Client: The target is an HMA domain-containing protein from Sulfuricurvum.

Target sequence: MGRIILGMLLVSSLMYGREWTLHIEGMHCIACTLAVKKALYGVKGVTNAKVNFKTQTAVVTADETVTLRMMQDAVQQTGYTANALIRH

Starting minibinder: SRAMIKFIKSNSKENKKLLKVLKKAAKKLKKPKSKDLAEDAVDAADYEEGEMEKLIEKAEKGEGEEELIKLNEDYTATINMLIDIIAAD

Modelled complex:
Amino acid sequence: MGRIILGMLLVSSLMYGREWTLHIEGMHCIACTLAVKKALYGVKGVTNAKVNFKTQTAVVTADETVTLRMMQDAVQQTGYTANALIRH
Amino acid sequence: SRAMIKFIKSNSKENKKLLKVLKKAAKKLKKPKSKDLAEDAVDAADYEEGEMEKLIEKAEKGEGEEELIKLNEDYTATINMLIDIIAAD
């Protein structure tokens, strides 16, 4: 019982990606959110991206190989600037 | 700039017809990321379509032509993005 639970926790941790919340400056139209979302999906290792127009944020799920710089560079190519939000 | 409003109105009708076809095509997408992108694009297009109807009506009364031009660009860009998502699947 305990070895199975421990194994499931370890597998869950290894399969669990990182979650980023980014602020996207200058995103003032709905079509802009699509461009940002597409750009984030173009980053290898990103598995999910949710872009919220109202809050100008993107919640990105990615594996451990994805860096903040990689996401910032991708978003910059759409003409916008992404910054990590400080979580508390 | 009644000619511009008439052009935009015609373009909006074309995009509306195309959106109906694209919605059906989007339901056949197989890749998870393509499905997710298309869902957002359809939602955006639906919202923009409703706003187009409102701004065309205002522009015909002489108000907000510049806002209508910008929205028409956004609506068309959303439709084109949806086409690209479907084509890439």

All structures and binding effects here are computed predictions, as none of these binders has been made or tested.

I'd be obliged if you could tell me whether L37->F improves affinity. In the binder's second helix, L37 rests against target K37, K38 and Y41.

Consultant: No, predicted affinity drops sharply. The variant has no reliable placement on the target. Those three target residues lie along a helix, and a rigid ring may fit among them less readily than leucine.

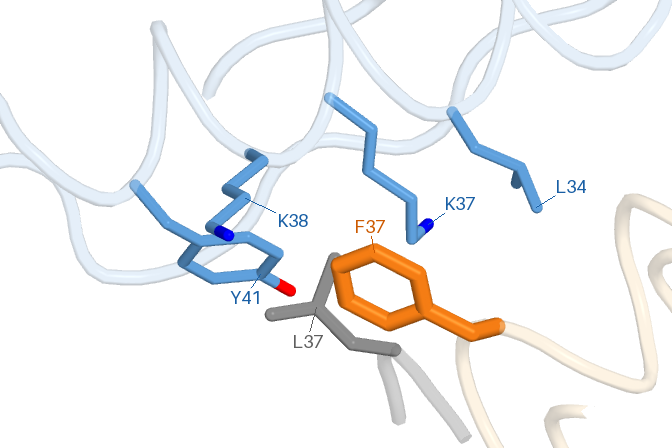
L37->F beside target L34, K37, K38 and Y41, with the old side chain gray, the new one orange and target residues blue. In every panel, a dashed line is a polar contact in that particular model; the description keeps to bonds found in a majority of the models.

Client: Assess whether M81->F damages binding. M81, in the binder's third helix, touches target L34 and A35.

Consultant: It doesn't; predicted binding improves, and this variant becomes the parent. F81 keeps target L34 and exchanges A35 for K38. The ring probably suits the greasy surface formed by the leucine and the lysine's carbon chain.

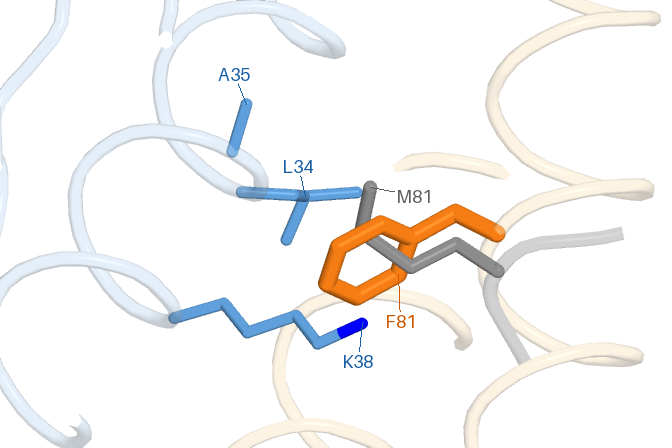
M81->F with target L34, A35 and K38.

Client: G50, in the binder's second helix, has no consistent target contact. Does the G50->R variant hold on as well as the parent?

Consultant: Yes, about as well in the predictions. Arginine finds no lasting partner either, which likely explains the indifference. The parent keeps glycine.

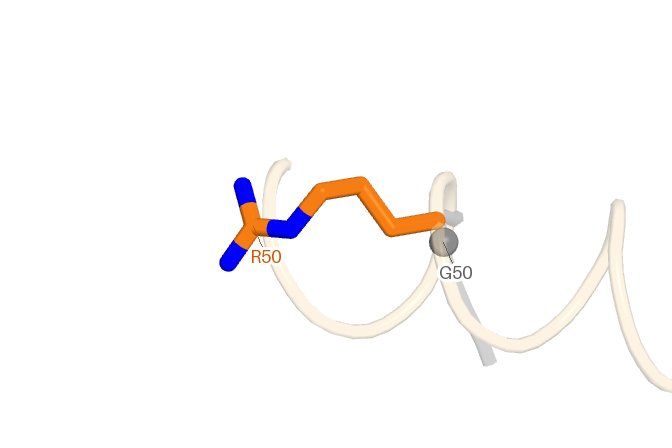
G50->R, with no target residue near enough to draw.

Client: What is the expected outcome of L37->Q, replacing the leucine that meets target K37, K38 and Y41?

Consultant: Probably much diminished binding. Glutamine retains target K37 and Y41 but loses K38, while binder T78 picks up target L34. A polar amide seems a poor substitute for leucine's hydrophobic tip.

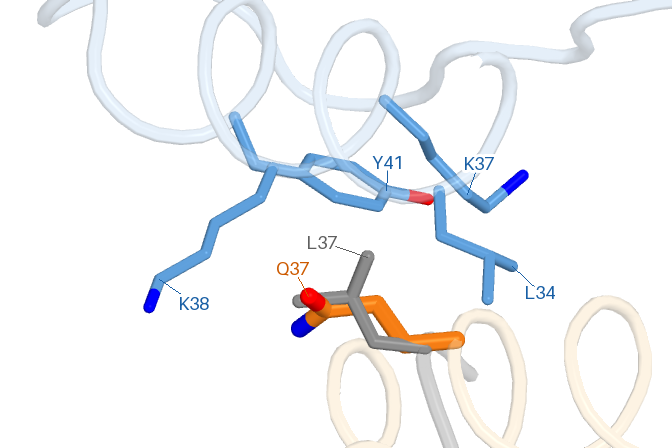
L37->Q with target L34, K37, K38 and Y41.

Client: Would D40->T disrupt binding? D40, in the binder's second helix, lies against target K37 and forms a salt bridge with it.

Consultant: Yes, predicted binding is badly disrupted. Threonine touches target L34 and K37 and hydrogen-bonds to the lysine, but these neutral contacts apparently cannot replace the charge pair.

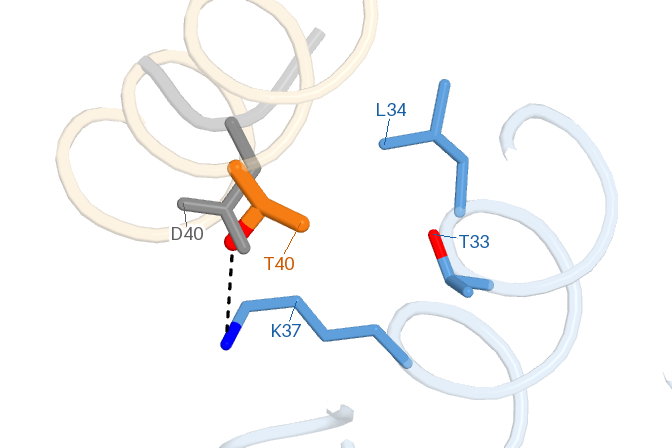
D40->T with target T33, L34 and K37.

Client: On the same helix, binder D36 forms a salt bridge with target K37, and both touches and hydrogen-bonds to target Y41. Could you tell me whether D36->L improves affinity?

Consultant: No, computed affinity falls steeply, and no dependable bound arrangement emerges. Leucine can supply neither the charge nor the hydrogen bond, which is the likely cause.

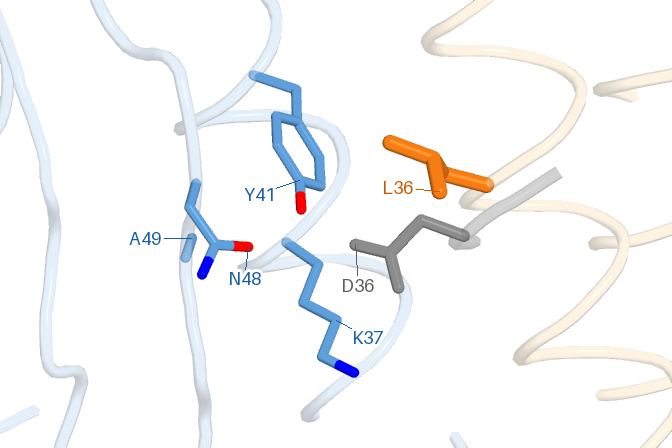
D36->L with target K37, Y41, N48 and A49.

Client: Binder F81 lies against target L34 and K38. Assess whether F81->K damages binding.

Consultant: It does; predicted binding suffers greatly, leaving the binder's position uncertain. Lysine presumably gives up hydrophobic packing while bringing a positive charge close to target K38.

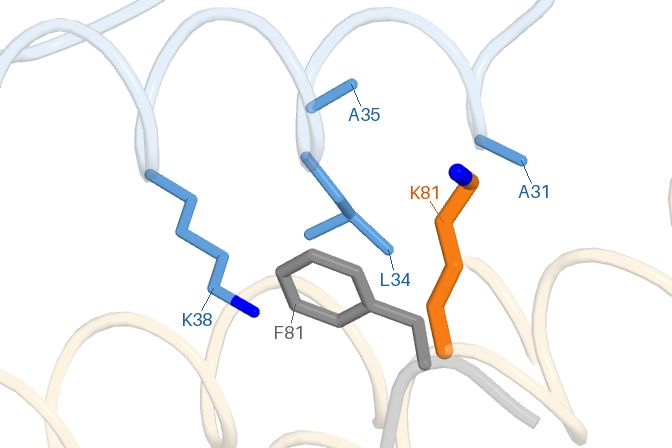
F81->K with target A31, L34, A35 and K38.

Client: Does the D36->P variant hold on as well as the parent, whose aspartate pairs with target K37 and Y41?

Consultant: No, it is predicted to hold on far less well, with no convincing complex. Losing the carboxylate may be enough to explain that, and proline could also distort the helix.

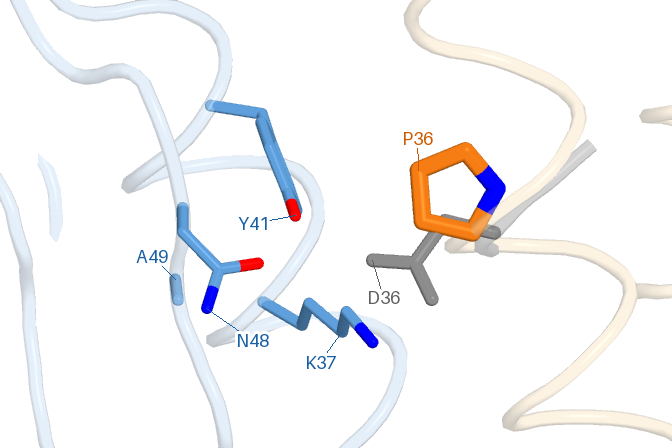
D36->P with target K37, Y41, N48 and A49.

Client: What is the expected outcome of L37->F now that the parent carries F81? The leucine still touches target K37, K38 and Y41.

Consultant: Probably much weaker binding, again without a trustworthy placement. The ring seems to fit poorly here whether binder position 81 holds methionine or phenylalanine.

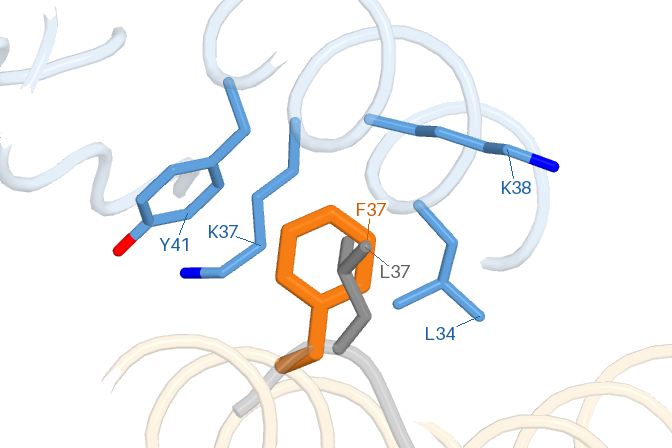
L37->F with target L34, K37, K38 and Y41.

Client: Would D36->V disrupt binding? It replaces the aspartate that links to target K37 and Y41.

Consultant: Yes, modelled binding is severely disrupted, and the new contacts cannot be assigned. Valine is close to aspartate in size, so the missing polar interactions probably matter more than bulk.

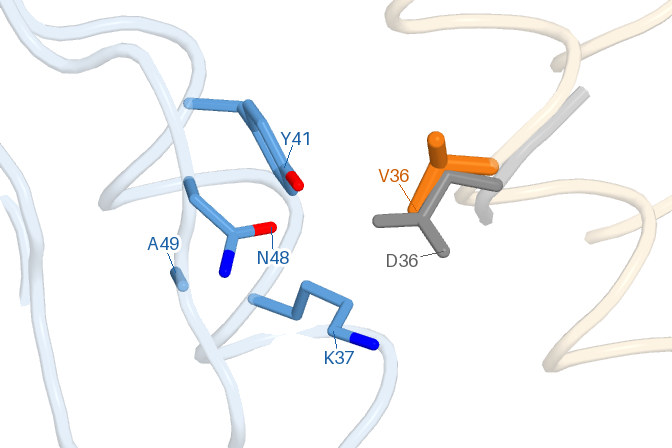
D36->V with target K37, Y41, N48 and A49.

Client: N11, in the binder's first helix, makes no regular contact with the target. Could you tell me whether N11->Q improves affinity?

Consultant: No, predicted affinity is about steady. The longer amide also appears to stay clear of the interface, and the mutation is not carried forward.

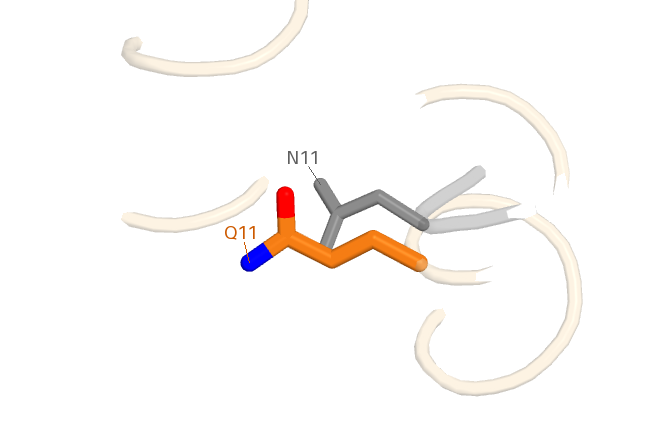
N11->Q, with no target residue close enough to show.

Client: Assess whether L37->W damages binding, given the leucine's contacts with target K37, K38 and Y41.

Consultant: It does; computed binding suffers heavily, with no well-defined complex. Like phenylalanine, tryptophan is probably too large or the wrong shape for this spot on the target helix.

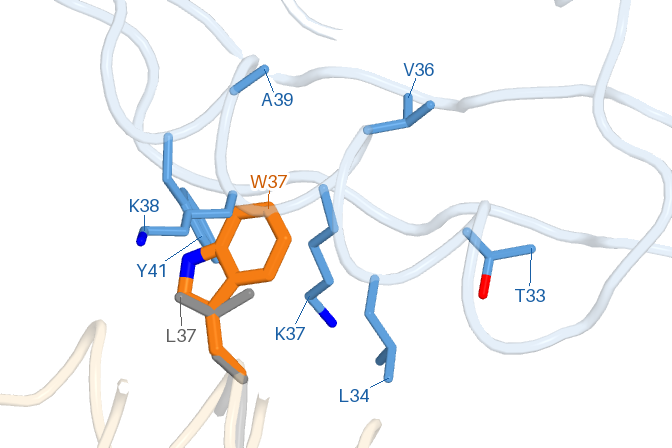
L37->W laid onto the parent's pose, with target residues including L34, K37, K38 and Y41.

Client: Does the D36->R variant hold on as well as before, when aspartate engages target K37 and Y41?

Consultant: No, its predicted hold is far weaker, and its placement is unresolved. Arginine is polar, but it removes the negative charge and likely repels target K37.

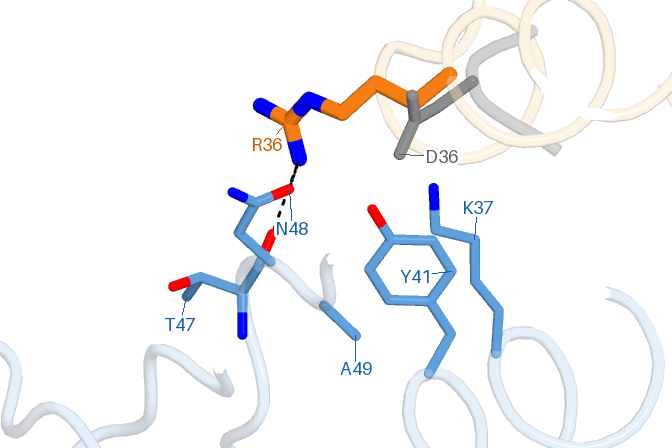
D36->R with target K37, Y41, T47, N48 and A49.

Client: What is the expected outcome of F81->W, changing the ring that sits against target L34 and K38?

Consultant: Probably greatly diminished binding. There is no reliable bound structure to inspect, but the larger double ring may not fit. Being aromatic is apparently not enough.

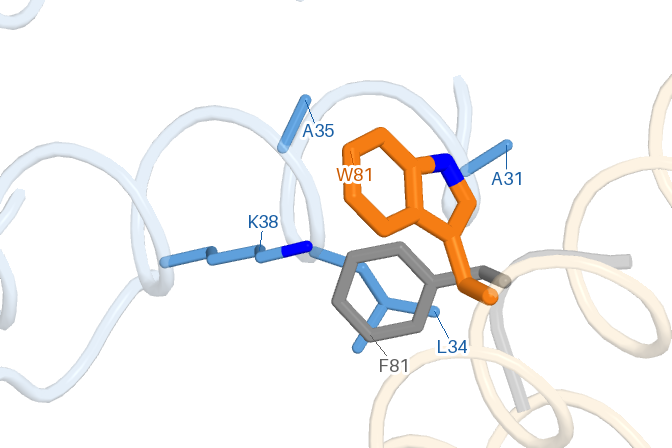
F81->W with target A31, L34, A35 and K38.

Client: Would L37->G, at the leucine touching target K37, K38 and Y41, disrupt binding?

Consultant: Yes, predicted binding is strongly disrupted, with no settled position on the target. Glycine has no side chain to pack and may loosen the helix. Taken together, the variants here suggest a need for leucine's size and hydrophobicity.

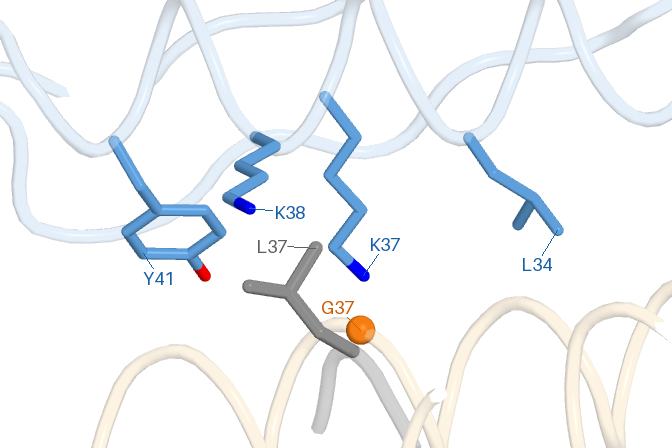
L37->G with target L34, K37, K38 and Y41.

Client: K70, in the binder's third helix, has no persistent target contact. I'd be obliged to know whether K70->F improves affinity.

Consultant: Yes, predicted affinity improves, making M81->F + K70->F the parent. F70 meets C29 in a target loop. Binder E48 and D74 also gain contact with target I30, with D74 hydrogen-bonding to its backbone. The ring plausibly helps seat this end of the interface.

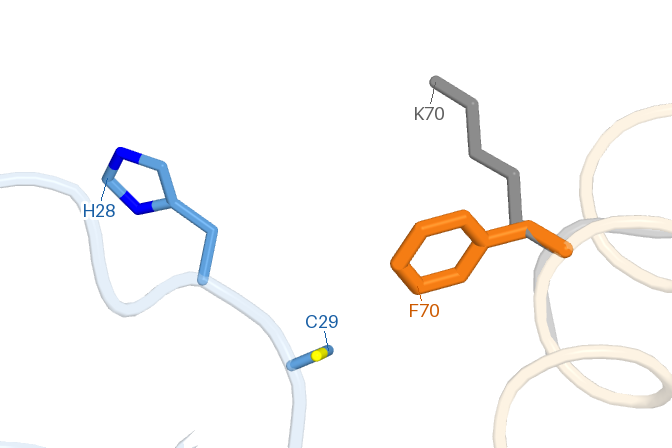
K70->F with target H28 and C29.

Client: Assess whether D74->L damages binding. In this parent's third helix, D74 touches target C29 and I30 and hydrogen-bonds to the backbone of I30 and A31.

Consultant: It does; predicted binding suffers. L74 touches only target A31. Binder A44 gains target I30, but binder E48, F70 and I85 lose target I30, C29 and K38, respectively. The aspartate's hydrogen bonds probably align the binder in a way leucine cannot.

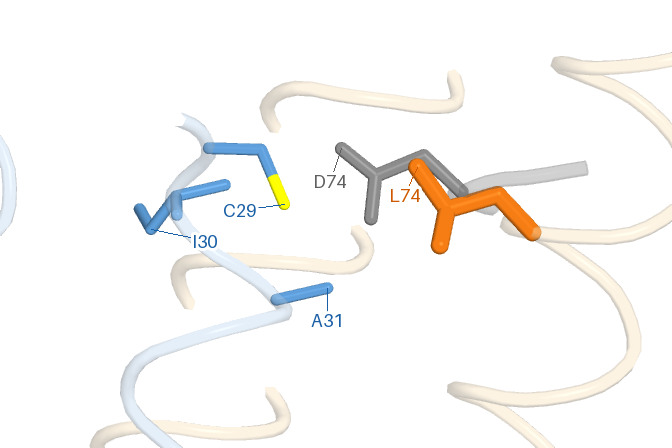
D74->L with target C29, I30 and A31.

Client: Does the F81->H variant hold on as well as the parent, where phenylalanine covers target L34 and K38?

Consultant: No, its modelled hold is much weaker. Histidine touches target A31, L34 and A35 and hydrogen-bonds to the A31 backbone, while binder T78 gains target L34. However, binder positions 81 and 85 both lose target K38. The smaller, more polar ring likely gives poorer hydrophobic cover, despite the added hydrogen bond.

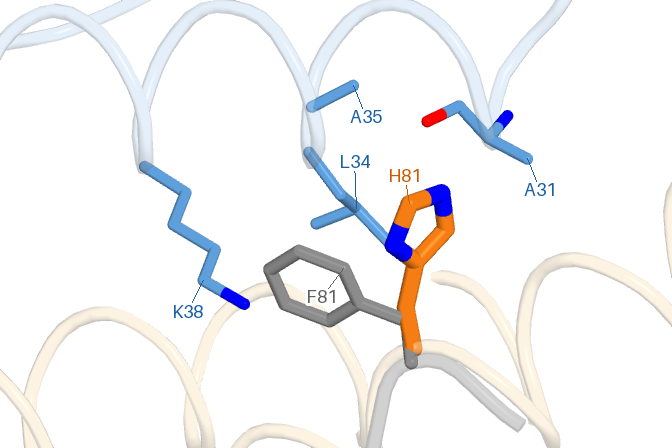
F81->H with target A31, L34, A35 and K38.

Client: What is the expected outcome of E48->Q? E48, in the binder's second helix, leans on target I30.

Consultant: Probably improved binding, and this variant becomes the parent. Q48 only grazes target I30, while binder T78 gains target L34. Removing a charge beside a hydrophobic residue may help, but the contacts do not clearly explain the gain.

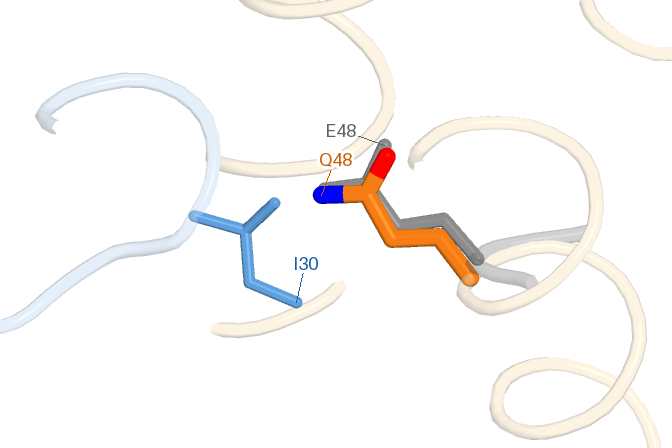
E48->Q with target I30.

Client: Which design ranks best overall?

Consultant: The one carrying M81->F + K70->F + E48->Q. It is predicted to bind far better than the start, with a confidently modelled interface.

Its sequence: SRAMIKFIKSNSKENKKLLKVLKKAAKKLKKPKSKDLAEDAVDAADYQEGEMEKLIEKAEKGEGEEELIFLNEDYTATINFLIDIIAAD

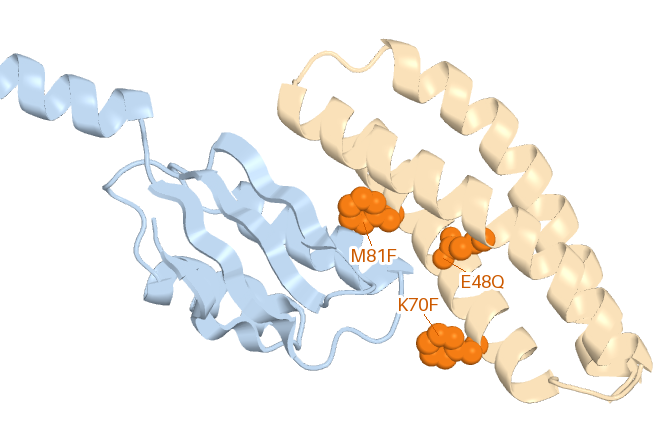
The whole final complex, with the target pale blue, the binder pale orange and the side chains that differ from the start as orange spheres.

Client: What does this target want from a binder?

Consultant: The predictions favor closely fitted hydrophobic side chains beside well-placed acids. On the binder's second helix, they favor aspartates at 36 and 40 to pair with target K37, with D36 also hydrogen-bonding to target Y41. Binder position 37 does best with leucine against target K37, K38 and Y41.

On the third helix, they favor phenylalanine at 81 over target L34 and K38, phenylalanine at 70 against target C29, and aspartate at 74 for the backbone of target I30 and A31. Near that isoleucine, neutral glutamine is preferred to glutamate at binder position 48. Binder K33, A41, Y47, T78 and I85 complete the modelled interface, though no variant probes their preferences.

The predictions argue against removing the three interface aspartates, putting an aromatic ring, glutamine or glycine at binder position 37, or using lysine, histidine or tryptophan at 81. The mutations at binder positions 11 and 50, outside the interface, make little predicted difference.